Editing a minibinder against the spore protein YabP

The target is the spore protein YabP from Clostridia.

Target sequence: MADGQHQLSIINREKLVISGVLQVLNYDEEEILLETTLGYLVIKGSNFNISNLSLETGNLELSGRVNNLSYSEGKGARGKGLMQRLFK

Starting binder sequence: EKYEKKVKFPDLTLYIGDDRARVEAQGKTYELRKVDSYISDSGTLVTIFEDINNTGVQVHVFKLKNGKSAYLYIWKENGKRNAKVYHAR

Folding the sequences together gives this model.
């Protein structure tokens, strides 16, 4: 029942525009962990700053130097969705 | 005291404690309780607070290993889920 389309654009390796974002699970200067409509997305790099976020529309804008992006079907024990985060 | 830290932004004031938080925004006050805490792979302490009255208001605290903090404020307005990220020094 995930209706939002997930897209990711990397502009000049210093700006990311991301849609289909369901939640921000980690945010620091070297790592962004997102729950998206297509799985968990780990973005690694440096000097990360979330410049815009709308969870209503599922859109996120991020600045920073991007080194690595990877998707996972579940981040270990969190592949069962949000319930484990809220009750842990 | 209940709160160990007060953080003020133009449109949001946060009081953050070990197990409780308070949010003052737009003339409203929300009392929140801690519902989760974990350390990310990058070493950031993430703490999640949720309004005790189940309004959907949440604050996520990201305490970075470099001593800086960021805050994710989530609230509902007209049935719509809103969010904003705040950075402290």

All structures and binding effects described here are predicted by computation, and none has been measured.

The first mutant of the binder is S42R/F62L. Its loop residue Ser42 hydrogen-bonds to target Asn26 and Asp28 and rests against Glu31, while Phe62, on strand 6, lies over target Asn26 and Tyr27. By the score, the mutant is far inferior to the starting design, which remains the current lead. No reliable complex is predicted. Arginine may be too long for the serine's niche, or leucine may cover less than the ring does.

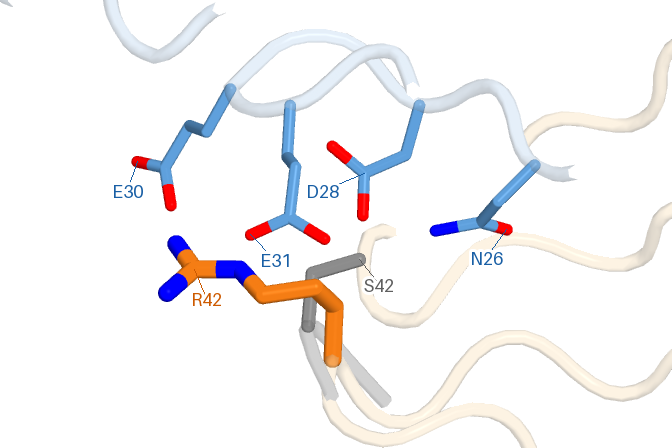
Close-up of S42R, with the old side chain in gray, the new one in orange, and target Asn26, Asp28, Glu30 and Glu31 in blue. Only one of the repeated predictions is pictured each time, with dashes for its possible hydrogen bonds; the text counts only contacts that most of the models share.

D36Y/R81V replaces Asp36, which leans on target Arg85 from strand 4, and Arg81, which sits on strand 8 and hydrogen-bonds to the backbones of target Leu22 and Glu56. This pair is far inferior by the score. The binder cannot be placed with confidence, so there are no new contacts to inspect, although valine could not reproduce arginine's side-chain hydrogen bond.

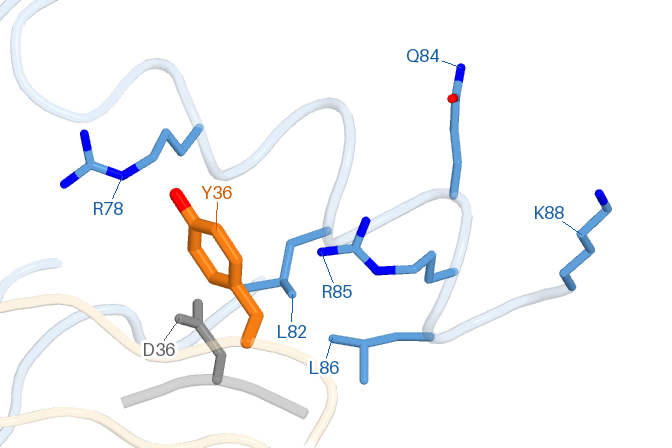
D36Y beside target Arg78, Leu82, Gln84, Arg85, Leu86 and Lys88.

S42K/L72T changes the serine bonded to target Asn26 and Asp28, along with a strand 7 leucine that grazes target Gln23, Val24 and Leu53. The score marks it as far inferior, and no dependable binding arrangement emerges. A long cation at binder position 42 may fit poorly despite the nearby acids, but the second edit could also be responsible.

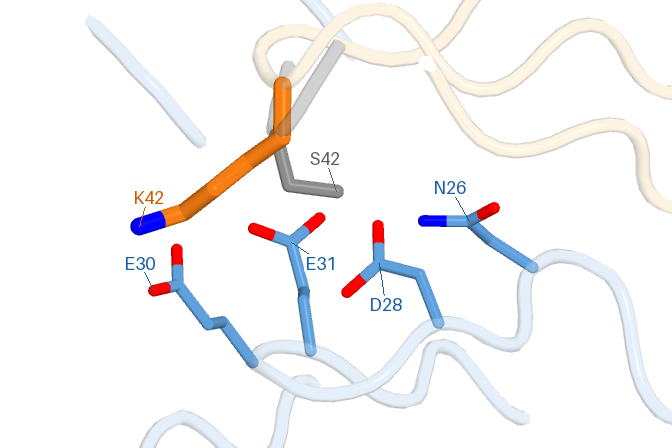
S42K with target Asn26, Asp28, Glu30 and Glu31.

In V35A/F62E, the strand 4 valine being replaced only brushes target Arg85 and Lys88, whereas the phenylalanine covers target Asn26 and Tyr27. The mutant is inferior by a wide margin, and its placement is uncertain. Glutamate plausibly sacrifices aromatic packing while bringing negative charge toward target Asp28.

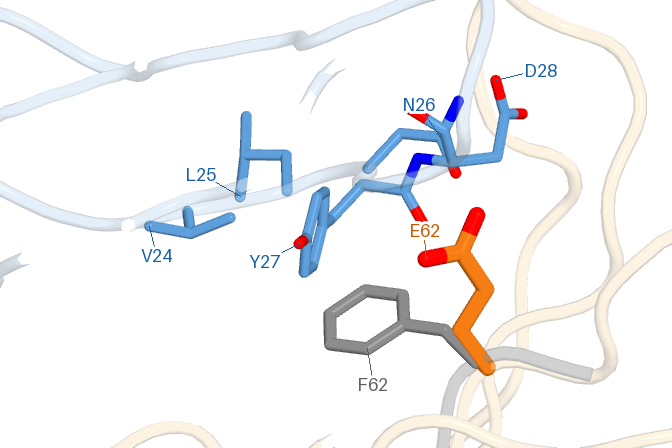
F62E laid onto the earlier design's pose, with target Val24 through Asp28.

H60R/A70V alters His60 on strand 6, in faint contact with target Gln23 and Val24, and Ala70 on strand 7, which meets target Tyr27. Far superior by the score, it becomes the current lead. Arg60 lies along target Gln23 and hydrogen-bonds to the Val24 backbone, and Val70 keeps the tyrosine contact. Binder Leu72 and Arg81 settle against target Val24 and Leu55, respectively, though binder Asn66 loses its bond to target Glu29. Longer reach and fuller nonpolar packing could both contribute.

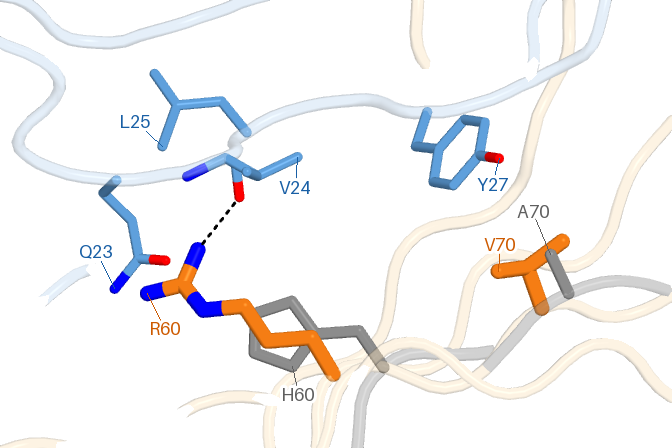
H60R and A70V with target Gln23, Val24, Leu25 and Tyr27.

D41S/R81T removes a loop aspartate near the like-charged target Glu31 and the arginine that now engages target Leu22, Leu55 and Glu56. The result is far inferior to the current lead. Ser41 hydrogen-bonds to target Glu31, but Thr81 retains only the backbone pairing with target Glu56. Losing the arginine's contacts may outweigh any relief of repulsion.

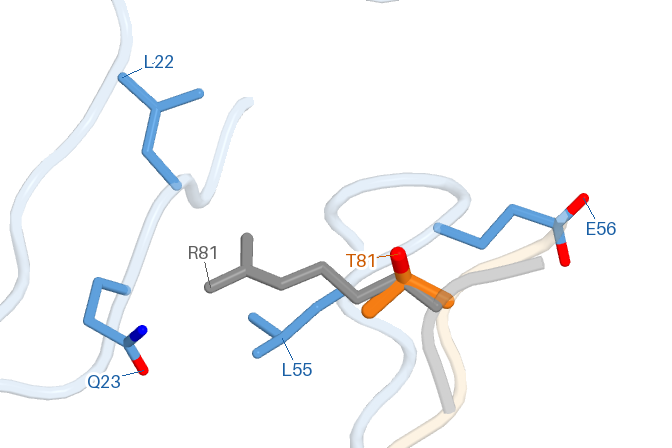
R81T beside target Leu22, Gln23, Leu55 and Glu56.

F62Y/H87V adds a hydroxyl to the ring over target Asn26 and Tyr27 and replaces a strand 8 histidine that hydrogen-bonds to target Tyr27 and Asn49. It is inferior by the score. Tyr62 gains a bond to the target Val24 backbone, but Val87 makes neither histidine bond, and binder Thr44 loses its bond to target Asp28. The polar losses seem to exceed the gain.

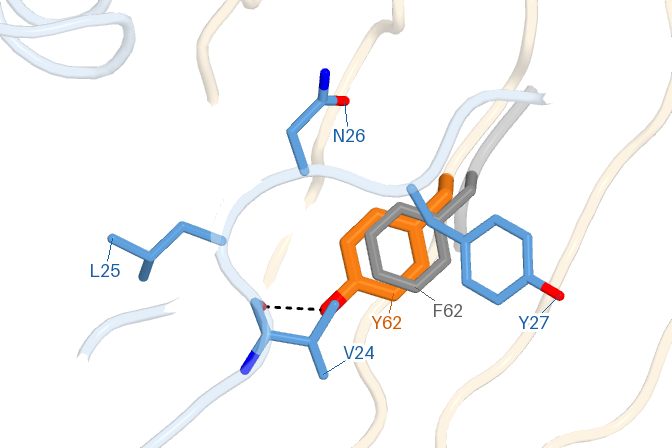
F62Y with target Val24, Leu25, Asn26 and Tyr27.

E4L/N82Q edits a loop glutamate and a strand 8 asparagine, neither in lasting contact with the target. This mutant is superior by the score, and both edits are carried forward. Gln82 hydrogen-bonds to target Glu56, while binder Asp41 and Lys80 gain salt bridges to target Lys44 and Glu56, respectively. Glutamine's extra methylene may supply the needed reach. Leu4 has no stable target contact, but an indirect contribution cannot be excluded.

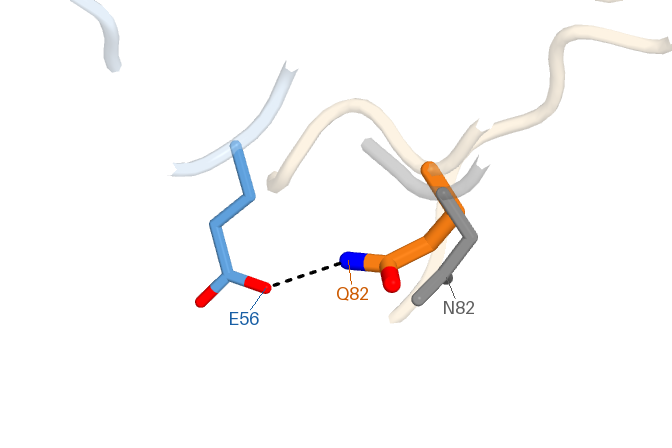
N82Q next to target Glu56.

K80R exchanges a strand 8 lysine that lies against target Glu56 and forms a salt bridge with it. The score is essentially unchanged, so the current lead keeps lysine. Arginine makes the same contacts, suggesting that either cation serves. Elsewhere, binder Tyr38 meets target Gly81, and strand 4 loses backbone bonds to target Gln84 and Leu86.

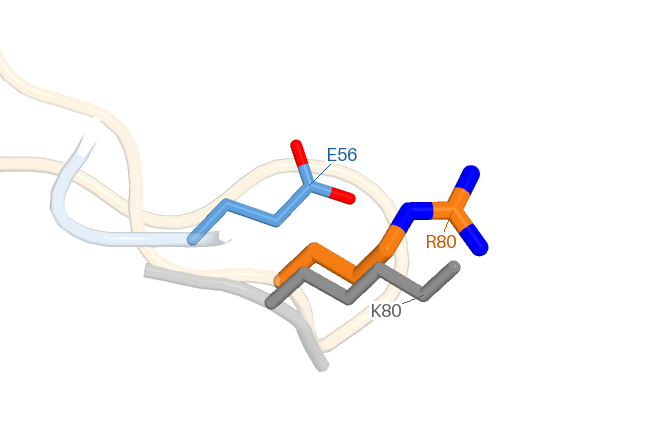
K80R next to target Glu56.

I39V/S40K changes neighbors on strand 4. Ile39 pairs with the backbone of target Gln84 and touches Leu86, and Ser40 hydrogen-bonds to target Asn26. By the score, the mutant is far inferior. Lys40 keeps that bond and adds salt bridges to target Asp28 and Glu31, yet Val39 disengages and binder Tyr38 trades its bond to the target Leu25 backbone for one to Asn26. The larger residue may disturb the fit more than its charge can repay.

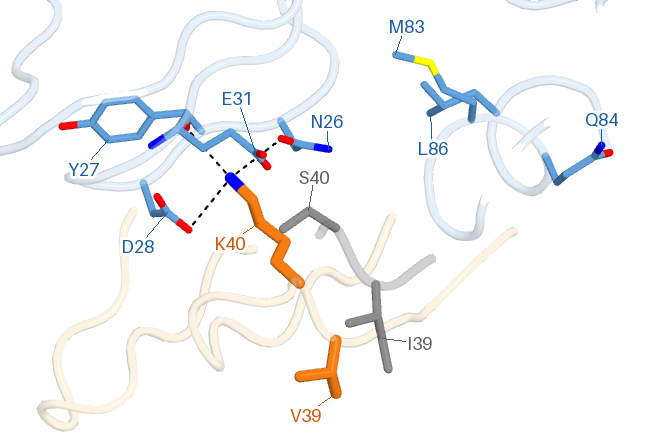
S40K and I39V among target Asn26, Asp28, Glu31, Gln84 and Leu86.

R60L/F62Y replaces the arginine bonded to the target Val24 backbone and the phenylalanine over target Asn26 and Tyr27. It comes out about level with the current lead and is not adopted. Leu60 still contacts target Gln23, and Tyr62 now supplies the bond to Val24. One donor may be substituting for the other.

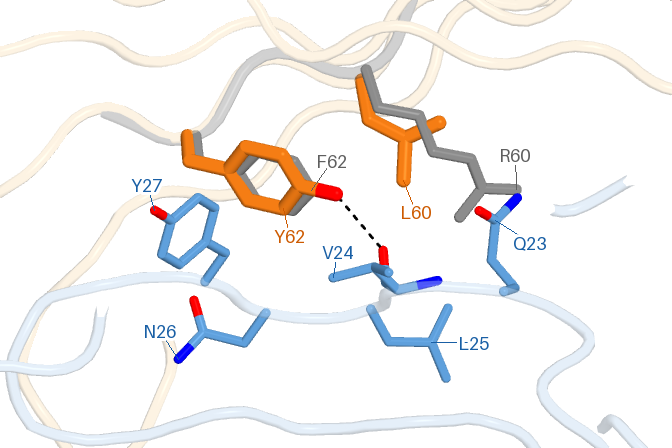
F62Y and R60L along target Gln23 through Tyr27.

L64N puts an amide in place of a strand 6 leucine that rests on target Asp28. The mutant is superior by the score and takes over as the current lead. Asn64 only skims that aspartate, while binder Lys65 gains a salt bridge to target Glu30. A polar residue probably suits this acidic stretch better than a greasy one. The backbone bonds to target Gln84 and Leu86 disappear, suggesting they are dispensable.

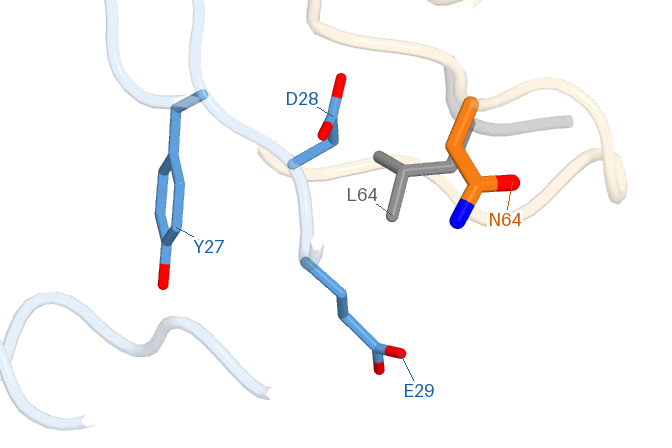
L64N with target Tyr27, Asp28 and Glu29.

D41S/I74Y changes the aspartate near target Glu31 and a strand 7 isoleucine that contacts target Leu55. It proves far inferior. Ser41 and Tyr74 hydrogen-bond to target Glu31 and Gln23, respectively, but binder Arg81 loses its bond to target Leu22, and binder Val85 leaves target Tyr27. The bulky tyrosine may crowd the arginine, though D41S could share the blame.

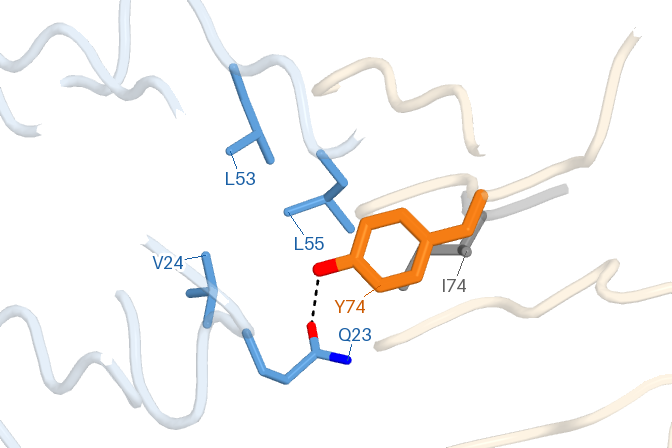
I74Y among target Gln23, Val24, Leu53 and Leu55.

D41N/V46Y neutralizes the same aspartate and enlarges a strand 5 valine that lightly touches target Leu25 and Asn26. The score finds it far inferior, with no trustworthy model of the complex. There may be too little room for a ring at binder position 46, but no contacts are available to confirm this.

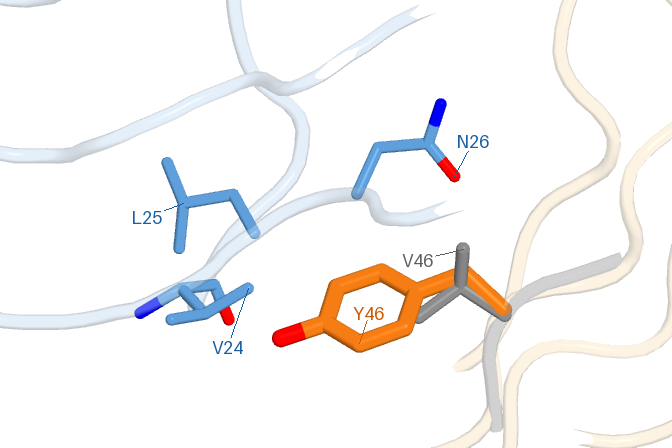
V46Y laid onto the earlier design's pose, with target Val24, Leu25 and Asn26.

S40N alone modifies the serine that nestles against target Asn26 and hydrogen-bonds to it. This mutant is far inferior by the score. Asn40 preserves both interactions, but binder Lys65 loses target Glu30 and binder Leu72 loses target Val24. Taken with the earlier lysine, this suggests that extra bulk here unsettles contacts farther away.

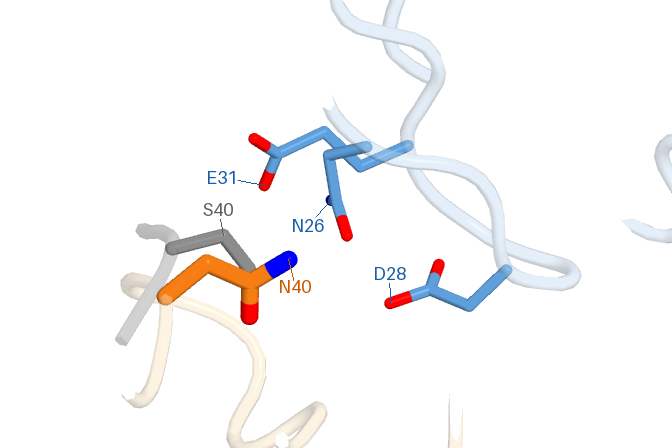
S40N beside target Asn26, Asp28 and Glu31.

R60H/V70Y reverts the arginine that engages target Gln23 and Val24 and enlarges the valine on target Tyr27. Against the current lead it is inferior. Tyr70 keeps that contact, extends to target Asp28 and hydrogen-bonds to Glu29, whereas His60 falls short of the target backbone. The Lys65 salt bridge and Leu72 packing also vanish from the binder, and these losses probably outweigh the additions.

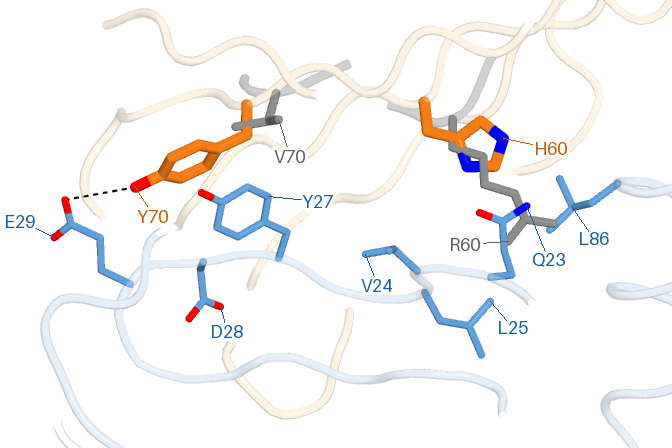
R60H and V70Y with target Gln23, Val24, Tyr27, Asp28 and Glu29.

D36N/F62Y edits an aspartate now at the fringe of target Lys80 and Leu82, plus the ring over target Asn26 and Tyr27. The pair is inferior by a large margin. Asn36 has no persistent partner. Tyr62 bonds to the target Val24 backbone as binder Arg60 loses that bond, so the donors may compete. Binder Leu72 and Val85 also slip off target Val24 and Tyr27.

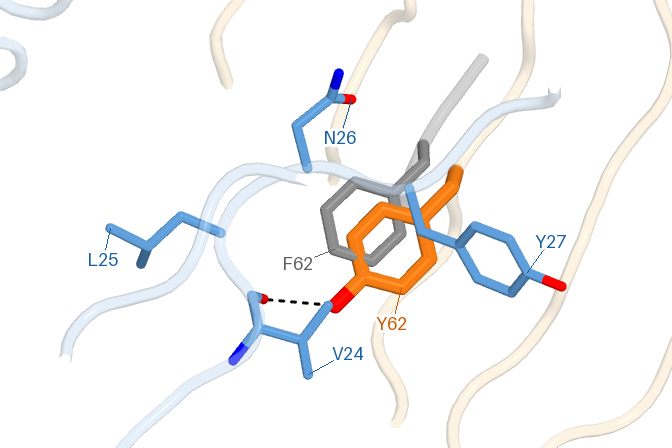
F62Y against target Val24, Leu25, Asn26 and Tyr27.

R60K/R81Y replaces the arginines that reach the backbones of target Val24 and Leu22, respectively. By the score it is inferior. Lys60 keeps its backbone bond and adds one to target Gln23, while Tyr81 holds only the backbone pairing with target Glu56. The missing contacts to target Leu22 and Leu55 are the likelier cause, though neither edit is tested alone.

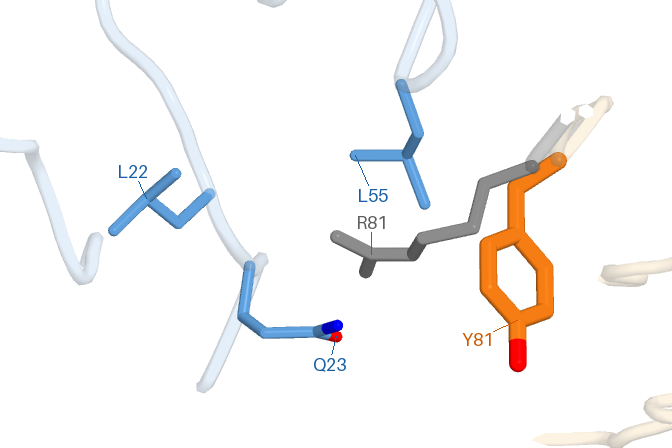
R81Y with target Leu22, Gln23 and Leu55.

L45S/F62Y changes a strand 5 leucine with no consistent target contact and the phenylalanine covering target Asn26 and Tyr27. The mutant is far inferior by the score. The binder shifts, Tyr62 again takes over Arg60's bond to target Val24, and the salt bridge to target Glu30 breaks. Besides possible donor competition, losing the leucine may weaken the binder's own sheet.

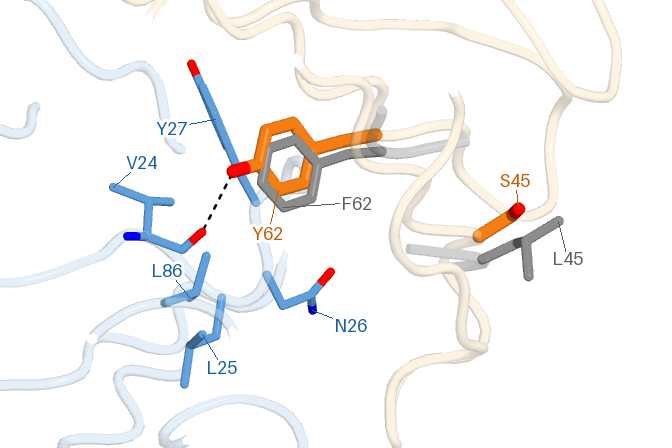
F62Y and L45S with target Val24 through Tyr27 and Leu86.

The best design overall carries E4L/H60R/L64N/A70V/N82Q. It is far superior to the starting binder by the score, and its interface is predicted with confidence.

Final sequence: EKYLKKVKFPDLTLYIGDDRARVEAQGKTYELRKVDSYISDSGTLVTIFEDINNTGVQVRVFKNKNGKSVYLYIWKENGKRQAKVYHAR

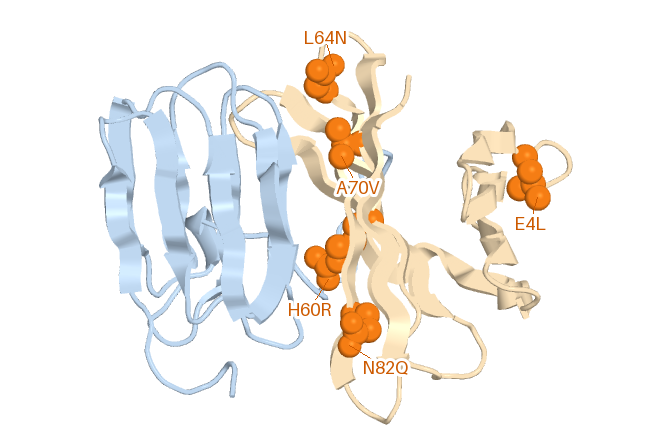
The final complex, with the target in pale blue, the binder in pale orange and side chains that differ from the start as orange spheres.

The predictions favor a binder whose sheet covers target Leu22 through Glu31 and Leu53 through Glu56. Nonpolar side chains provide the packing: binder Phe62, Val70 and Val85 around target Tyr27, binder Leu72 on target Val24, and binder Ile74 and Ala83 on target Leu55. Binder Tyr38, Arg60 and Arg81 reach the target backbone at Leu25, Val24 and Leu22, and binder His87 hydrogen-bonds to target Tyr27. Target Glu56 is served by a lysine or arginine at binder position 80 and by Gln82.

Near target Asn26 and the acids that follow it, the predictions favor small polar binder residues, namely Ser40, Ser42, Thr44 and Asn64, with Lys65 reaching target Glu30. Single edits give the clearest advice: keep position 40 small, and prefer asparagine to leucine at 64. Paired edits argue, less directly, against long cations at 42, bulky rings at 46 or 74, replacing Asp41 or Arg81, removing the ring at 62, and combining Tyr62 with Arg60. A new hydrogen bond or salt bridge seldom improves predicted binding when it comes at the expense of these central contacts.